Nanobody substitutions against the exonuclease domain of a thermostable DNA polymerase

An exposed phenylalanine, set among helices with a methionine nearby and charged residues around it, was the landmark of this site. It belonged to our target, the 5'-3' exonuclease domain of DNA polymerase I from Thermus thermophilus. The structures and binding effects I describe were all computed, and none was measured.

The target had this sequence: RPEQWVDYRALAGDPSDNIPGVKGIGEKTAQRLIREWGSLENLFQHLDQVKPSLREKLQAGMEALALSRKLSQVHTDLPLEVDFG

The binder, a nanobody, started as: EVQLVESGGRLVRTGGSLRLSCAASGSVSRIAQMGWFRQAPGKEREVVALINIANGSPWHADFVKGRFTISRDNAKNTVYLQMNSLKPEDTAVYYCAALDSRTLELYWGQGTQVTVSS

Predicted complex (target, then binder):
């Protein structure tokens, strides 16, 4: 789903679009987090249930995550808006 | 939209203590986390401590563990940072921040200056 892809890229990053992502969270981990929790919104509502090591990375990287999600949303909106069907 | 107002920043001596507060207003029902960041001159802004608004669970960066404690008011729209055993390297502008639960945007306060003298 488009919103899940936005959240995924916010976690994993995307160097081709200058999206930094969260330090220490790669593609496999980002995929797993989105699959397990559905969205960043739900993930952060249940952050106490996330593995301590992942919770630490998310907390320490919160500013980078917020920036990366904004950038991911902008890049996703531009392609999808042009290709509206 | 959320407005954040910090207070409590002052000049203190090494080893001293200080309590910062941050009051949130506006669309506060969507805040997932609140907390404190700091930026020293010539350095990048760094997260200091965060608290989950739903359940009150605190998190502290390693460089402040045992010295700083984040807490919240029963009203949950106000968070505090108790800073003990202050060191000159803690000198920075301290920013309150709030994370929107849906957009994951960070809202920022204006900052409060903490200066720790030798």
């Amino acid at each position: 789903r488009p919103e899940q892809w936005v959240d995924y890229r916010a976690l994993a990053g995307d160097p081709s679009d200058n999206i930094p992502g969260v330090k220490g969270i790669g593609e496999k981990t980002a995929q797993r987090l989105i699959r397990e929790w559905g969205s960043l919104e739900n993930l952060f509502q249940h952050l106490d249930q996330v593995k301590p090591s992942l919770r630490e990375k998310l907390q320490a990287g919160m500013e980078a995550l917020a920036l990366s999600r904004k950038l991911s949303q902008v890049h996703t909106d531009l392609p999808l808006e042009v290709d509206f069907g | 939209e959320v407005q954040l107002v910090e207070s409590g920043g002052r000049l203190v001596r090494t080893g001293g203590s200080l309590r910062l507060s941050c009051a949130a207003s506006g669309s506060v029902s969507r805040i997932a986390q609140m907390g404190w960041f700091r930026q020293a001159p010539g350095k990048e802004r760094e997260v200091v401590a965060l608290i989950n608004i739903a359940n009150g669970s605190p998190w502290h960066a390693d460089f402040v563990k045992g010295r700083f404690t984040i807490s919240r008011d029963n009203a949950k729209n106000t968070v505090y940072l108790q800073m003990n055993s202050l060191k000159p390297e803690d000198t920075a502008v301290y920013y309150c921040a709030a994370l929107d639960s849906r957009t994951l945007e960070l809202y920022w306060g204006q900052g409060t200056q903490v200066t720790v003298s030798s």

I number residues sequentially along each chain, without an antibody numbering scheme. In the starting model, that phenylalanine, target Phe44, lay against binder Gln33 in CDR1 and Leu99 and Leu104 in CDR3. The binder's CDR2 reached target Asp48, Glu56 and Gln59, while its framework gathered around target Glu63. This design was the first to serve as the current lead, the one from which each variant was made and against which it was judged.

1. The first variant changed binder asparagine 52 to isoleucine, in CDR2, and was expected to make little difference. The asparagine had only grazed target Phe44, and the isoleucine was just as loosely placed beside target Leu47, Asp48 and Arg55. Nearby binder residues gained hydrogen bonds to target Arg55, but binder Gln33 slipped off Phe44. The starting design stayed.

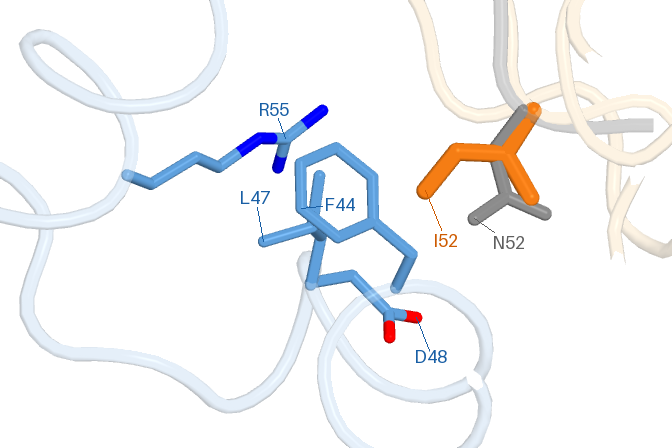
Asparagine 52 to isoleucine, with the old side chain in gray, the new one in orange, and target Phe44, Leu47, Asp48 and Arg55 in blue. The close-ups each come from a single predicted structure, whose polar contacts are dashed; the description keeps to bonds found in a majority of the models.

2. In the binder's CDR3, threonine 103 to glutamine was expected to hurt. Either side chain merely brushed target Arg69, so the local contacts offered no explanation. Farther off, binder Gln33 traded its hold on the side chains of target Phe44 and Gln59 for a backbone hydrogen bond, and binder Trp59 left target Ala60. Those shifts may have outweighed the new contacts, and the substitution was dropped.

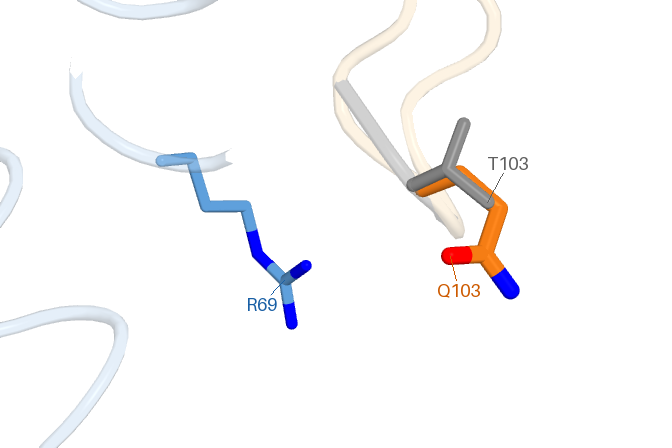
Threonine 103 to glutamine, beside target Arg69.

3. Changing binder serine 57 to lysine, in CDR2, left predicted binding about the same. The serine had made a hydrogen bond to target Asp48. You might have anticipated a salt bridge from lysine, but it simply rested against the aspartate, apparently an even exchange. The current lead kept its serine.

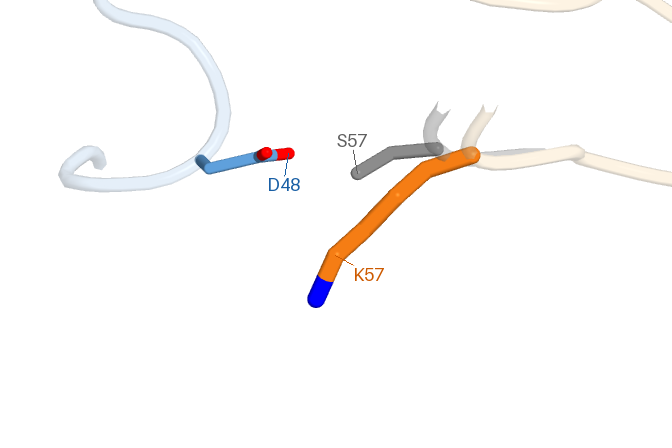
Serine 57 to lysine, beside target Asp48.

4. The next variant combined binder asparagine 55 to tyrosine in CDR2 with serine 101 to lysine, arginine 102 to tyrosine and leucine 106 to arginine in CDR3. Together they were expected to hurt badly. The binder could no longer be placed reliably, so its new contacts were unknown. Asn55 had hydrogen-bonded to target Asp48, and Leu106 had covered target Met62, Glu63 and Ala66. A charge on that partly nonpolar surface may have been costly, but no single substitution could be blamed. None was kept.

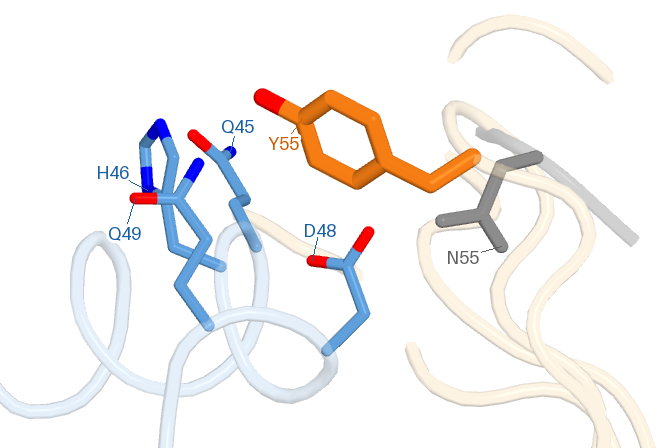
Asparagine 55 to tyrosine, with target Gln45, His46, Asp48 and Gln49.

5. Binder leucine 104 to methionine, in CDR3, was expected neither to help nor to hurt. Methionine preserved the leucine's contacts with target Leu40, Phe44 and Arg69 and also reached Leu65, while hydrogen bonds elsewhere were reshuffled. This patch seemed to accept either hydrophobic side chain, and the current lead was unchanged.

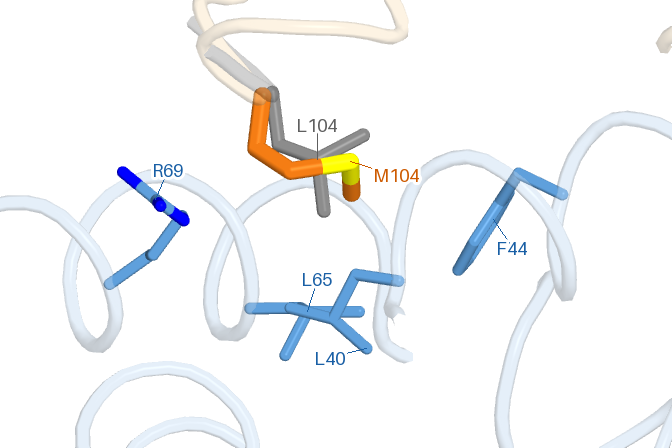
Leucine 104 to methionine, among target Leu40, Phe44, Leu65 and Arg69.

6. In the same loop, binder serine 101 to arginine was expected to help. Serine had scarcely reached target Glu41, whereas the longer, positively charged arginine lay along it and formed a salt bridge. Engaging that neglected acidic residue was the likely benefit. This variant became the current lead.

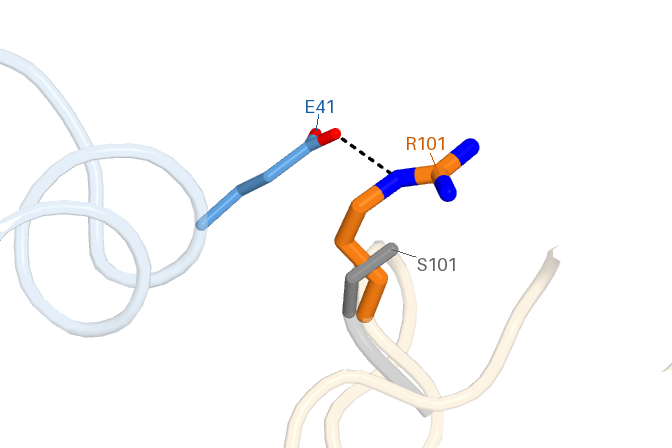
Serine 101 to arginine, beside target Glu41.

7. Then came substitutions across the binder's loops: glutamine 33 to arginine, asparagine 52 to methionine, tryptophan 59 to lysine and arginine 101 to leucine. This set was expected to hurt severely, and it yielded no trustworthy bound arrangement. In the current lead, Gln33 had leaned on target Phe44, Asn52 had bonded to that residue's backbone, and Arg101 had paired with target Glu41. The ring of Trp59, in CDR2, had spanned target Glu56, Gln59 and Ala60. Probably too much support went at once, and the variant was discarded.

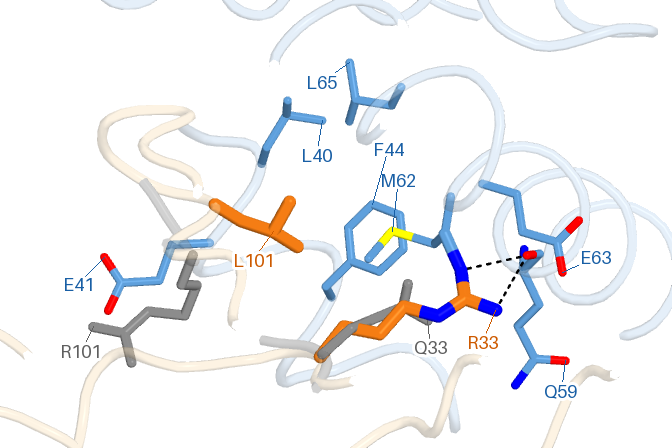
Arginine 101 to leucine and glutamine 33 to arginine, with the old binder laid onto the new pose near target Glu41, Phe44, Gln59 and Met62.

8. Another set spanned the binder's loops: alanine 32 to leucine in CDR1, asparagine 55 to serine in CDR2, and leucine 104 to methionine and glutamate 105 to aspartate in CDR3. This combination was expected to help. Ala32 and Glu105 had made no lasting contact, but Leu32 now lay against target Glu41 and Gln45, and Asp105 formed a salt bridge with target Lys70. Binder position 55 still only skimmed target Asp48, and Met104 covered much the same patch as leucine, apart from target Leu65. The new contacts were plausible causes, though neither was tested alone. The whole set passed into the current lead.

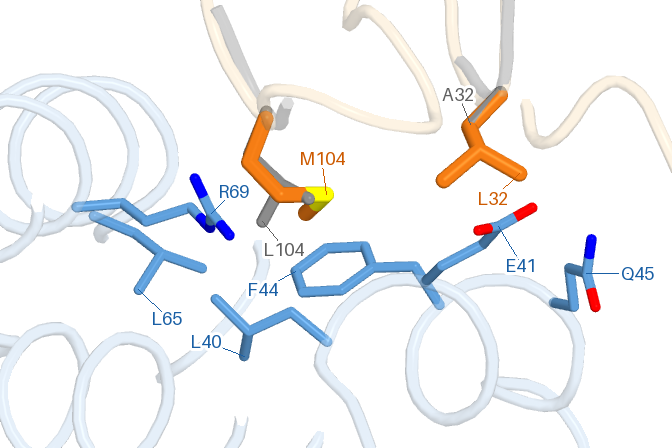
Leucine 104 to methionine and alanine 32 to leucine, with target Leu40, Glu41, Phe44, Gln45, Leu65 and Arg69.

9. Reverting binder serine 55 to asparagine had no appreciable predicted effect. A faint contact with target Asp48 disappeared, and some contacts elsewhere shifted. This suggested that the serine had contributed little to the preceding gain, although it remained in the current lead.

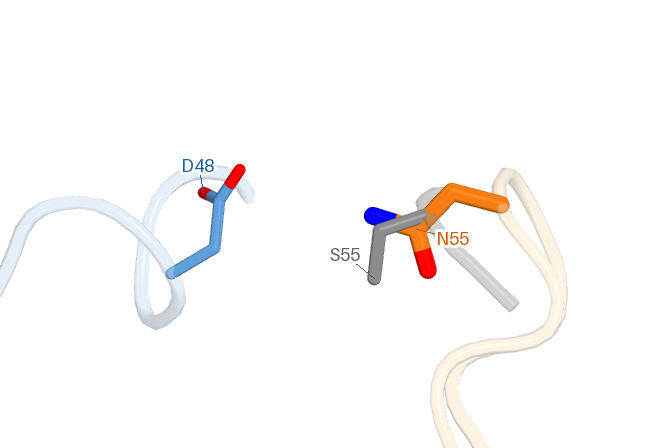
Serine 55 to asparagine, near target Asp48.

10. With binder arginine 101 to lysine, binding was expected to hold steady. Lysine still lay against target Glu41 but made no salt bridge, while binder Ala54 and Ser55 settled onto target Gln45 and Asp48, respectively. Either the bridge mattered little by this stage or the CDR2 contacts made up for it. Arginine stayed.

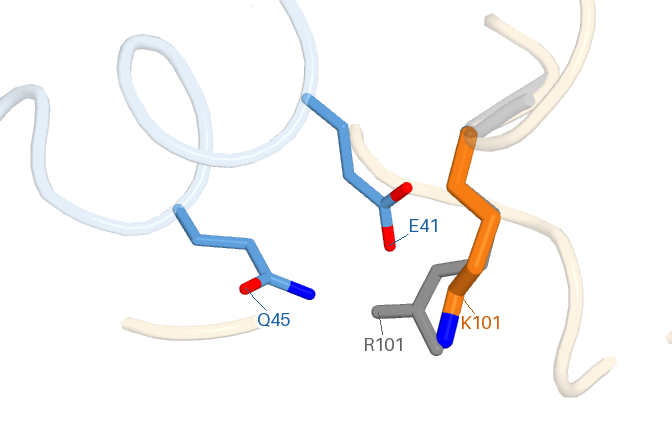
Arginine 101 to lysine, with target Glu41 and Gln45.

11. In CDR2, binder alanine 54 to serine was expected to hurt. Alanine had lightly touched target Gln45, and the more polar serine found no steady partner. Among other rearrangements, binder Asn52 lost its hydrogen bond to the backbone of target Phe44, and binder Gln33 switched to that backbone from target Gln59. The added hydroxyl may have disturbed how the loop sat, since the direct loss seemed too small to explain the result. Alanine was retained.

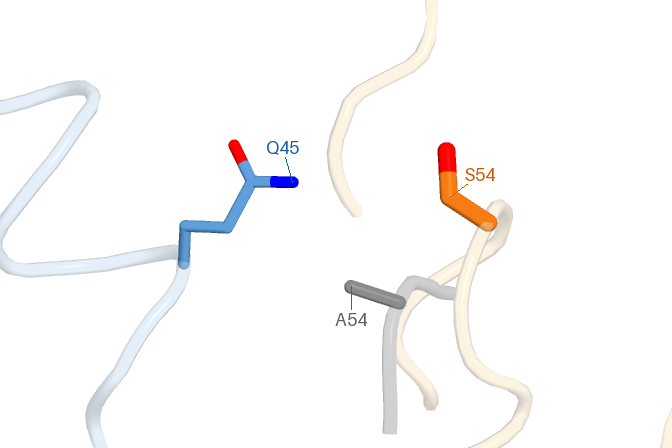
Alanine 54 to serine, near target Gln45.

12. Binder glutamine 33 to tyrosine, tryptophan 59 to threonine, arginine 101 to glutamine and threonine 103 to methionine came together, and they were expected to hurt a great deal. Tyr33 lay on target Leu47 and Met62 instead of Phe44 and Gln59. The small Thr59 held target Gln59 but gave up Glu56 and Ala60. Gln101 exchanged the salt bridge to target Glu41 for a hydrogen bond to Gln45, and position 103 lost its backbone hydrogen bond to target Arg69. The binder's framework Phe37 and Val47 also lost their packing. The damage looked widely shared, and the current lead stood.

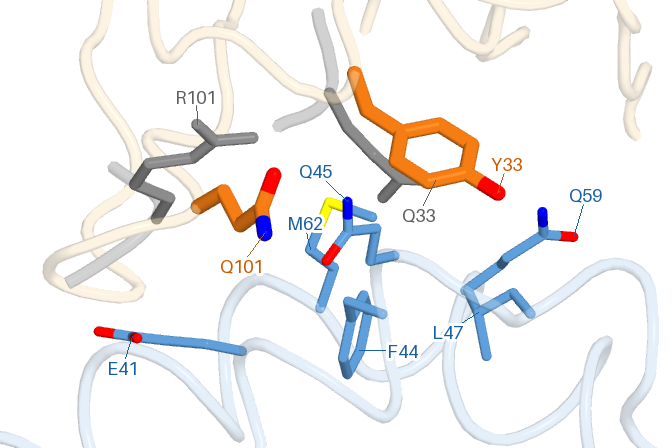
Glutamine 33 to tyrosine and arginine 101 to glutamine, with target Glu41, Phe44, Gln45, Leu47, Gln59 and Met62.

13. Returning binder arginine 101 to serine was expected to help slightly. The salt bridge went, but serine now sat against target Glu41, and binder Ala54 and Ser55 closed onto target Gln45 and Asp48. Why would undoing an earlier gain help? Perhaps, with binder Leu32 now also covering Glu41, a long side chain had become unnecessary. Lysine had produced the same CDR2 contacts without a benefit, so those alone did not explain it. This variant became the current lead.

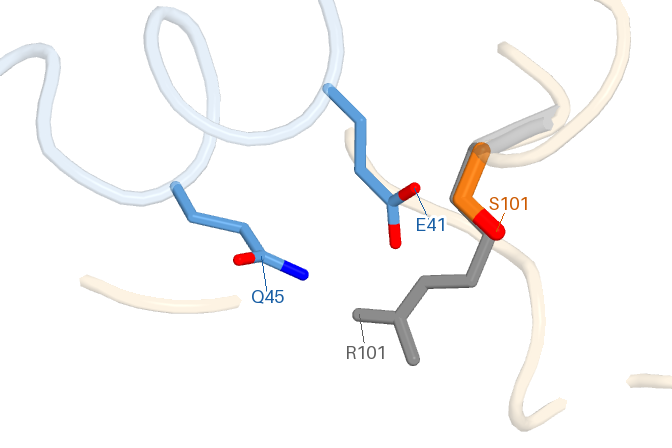
Arginine 101 to serine, with target Glu41 and Gln45.

14. Binder leucine 106 to isoleucine, in CDR3, was expected to be roughly neutral. Isoleucine kept the contacts with target Glu63 and Ala66 and added Met62, and binder Leu32 reached target Phe44. Against that, binder Ser55 and Ser57 lost their hydrogen bonds to target Asp48. The changes may have cancelled out, and leucine stayed.

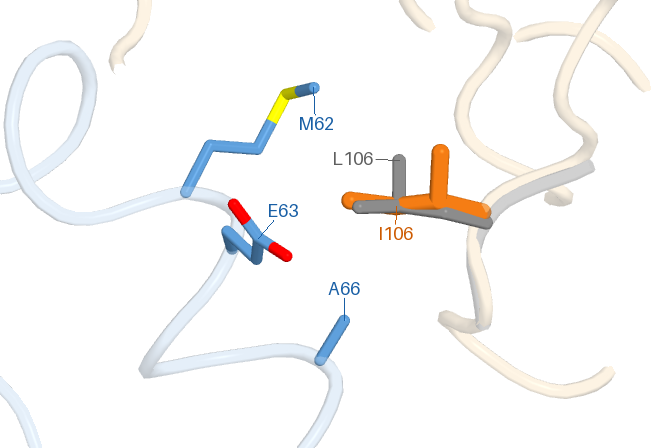
Leucine 106 to isoleucine, with target Met62, Glu63 and Ala66.

The best design overall was therefore variant 13: EVQLVESGGRLVRTGGSLRLSCAASGSVSRILQMGWFRQAPGKEREVVALINIASGSPWHADFVKGRFTISRDNAKNTVYLQMNSLKPEDTAVYYCAALDSRTMDLYWGQGTQVTVSS

It carried alanine 32 to leucine, asparagine 55 to serine, leucine 104 to methionine and glutamate 105 to aspartate, with position 101 back at its original serine. Its predicted binding was far better than that of the starting design, and its interface was modelled with confidence.

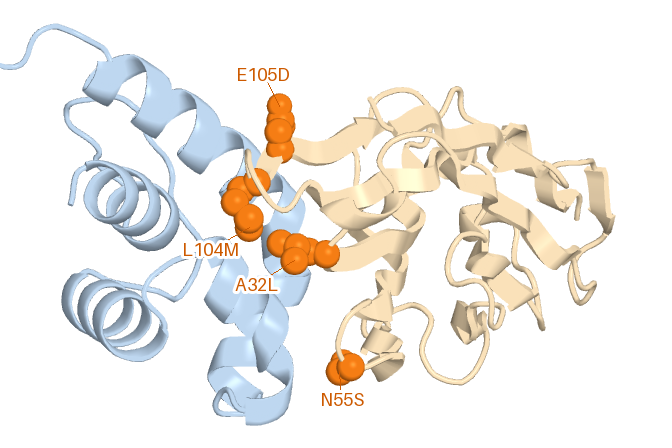
The final complex, with the target in pale blue, the binder in pale orange and the side chains that differ from the start as orange spheres.

So what did this target want from a binder? The predictions favored a well-covered nonpolar centre, with binder Gln33 and Leu99 over target Phe44 and Met62, flanked by leucine or methionine at binder position 104 and leucine or isoleucine at 106. The best model also kept the broad ring of binder Trp59 across target Glu56, Gln59 and Ala60, and framework Phe37, Arg45 and Trp108 around target Glu63, though none of these was varied alone.

At the rim, the predictions favored the combination that placed binder Leu32 against target Glu41 and Gln45 and an acidic Asp105 beside target Lys70. Small polar side chains at binder positions 55 and 57 suited target Asp48, with room for alternatives. Arginine at binder position 101 was favored in the starting design, but serine had a slight edge once its surroundings had changed. The predictions argued against serine at binder position 54 and glutamine at 103, and most strongly against sets of substitutions that replaced Gln33 and Trp59 together or included arginine at 106.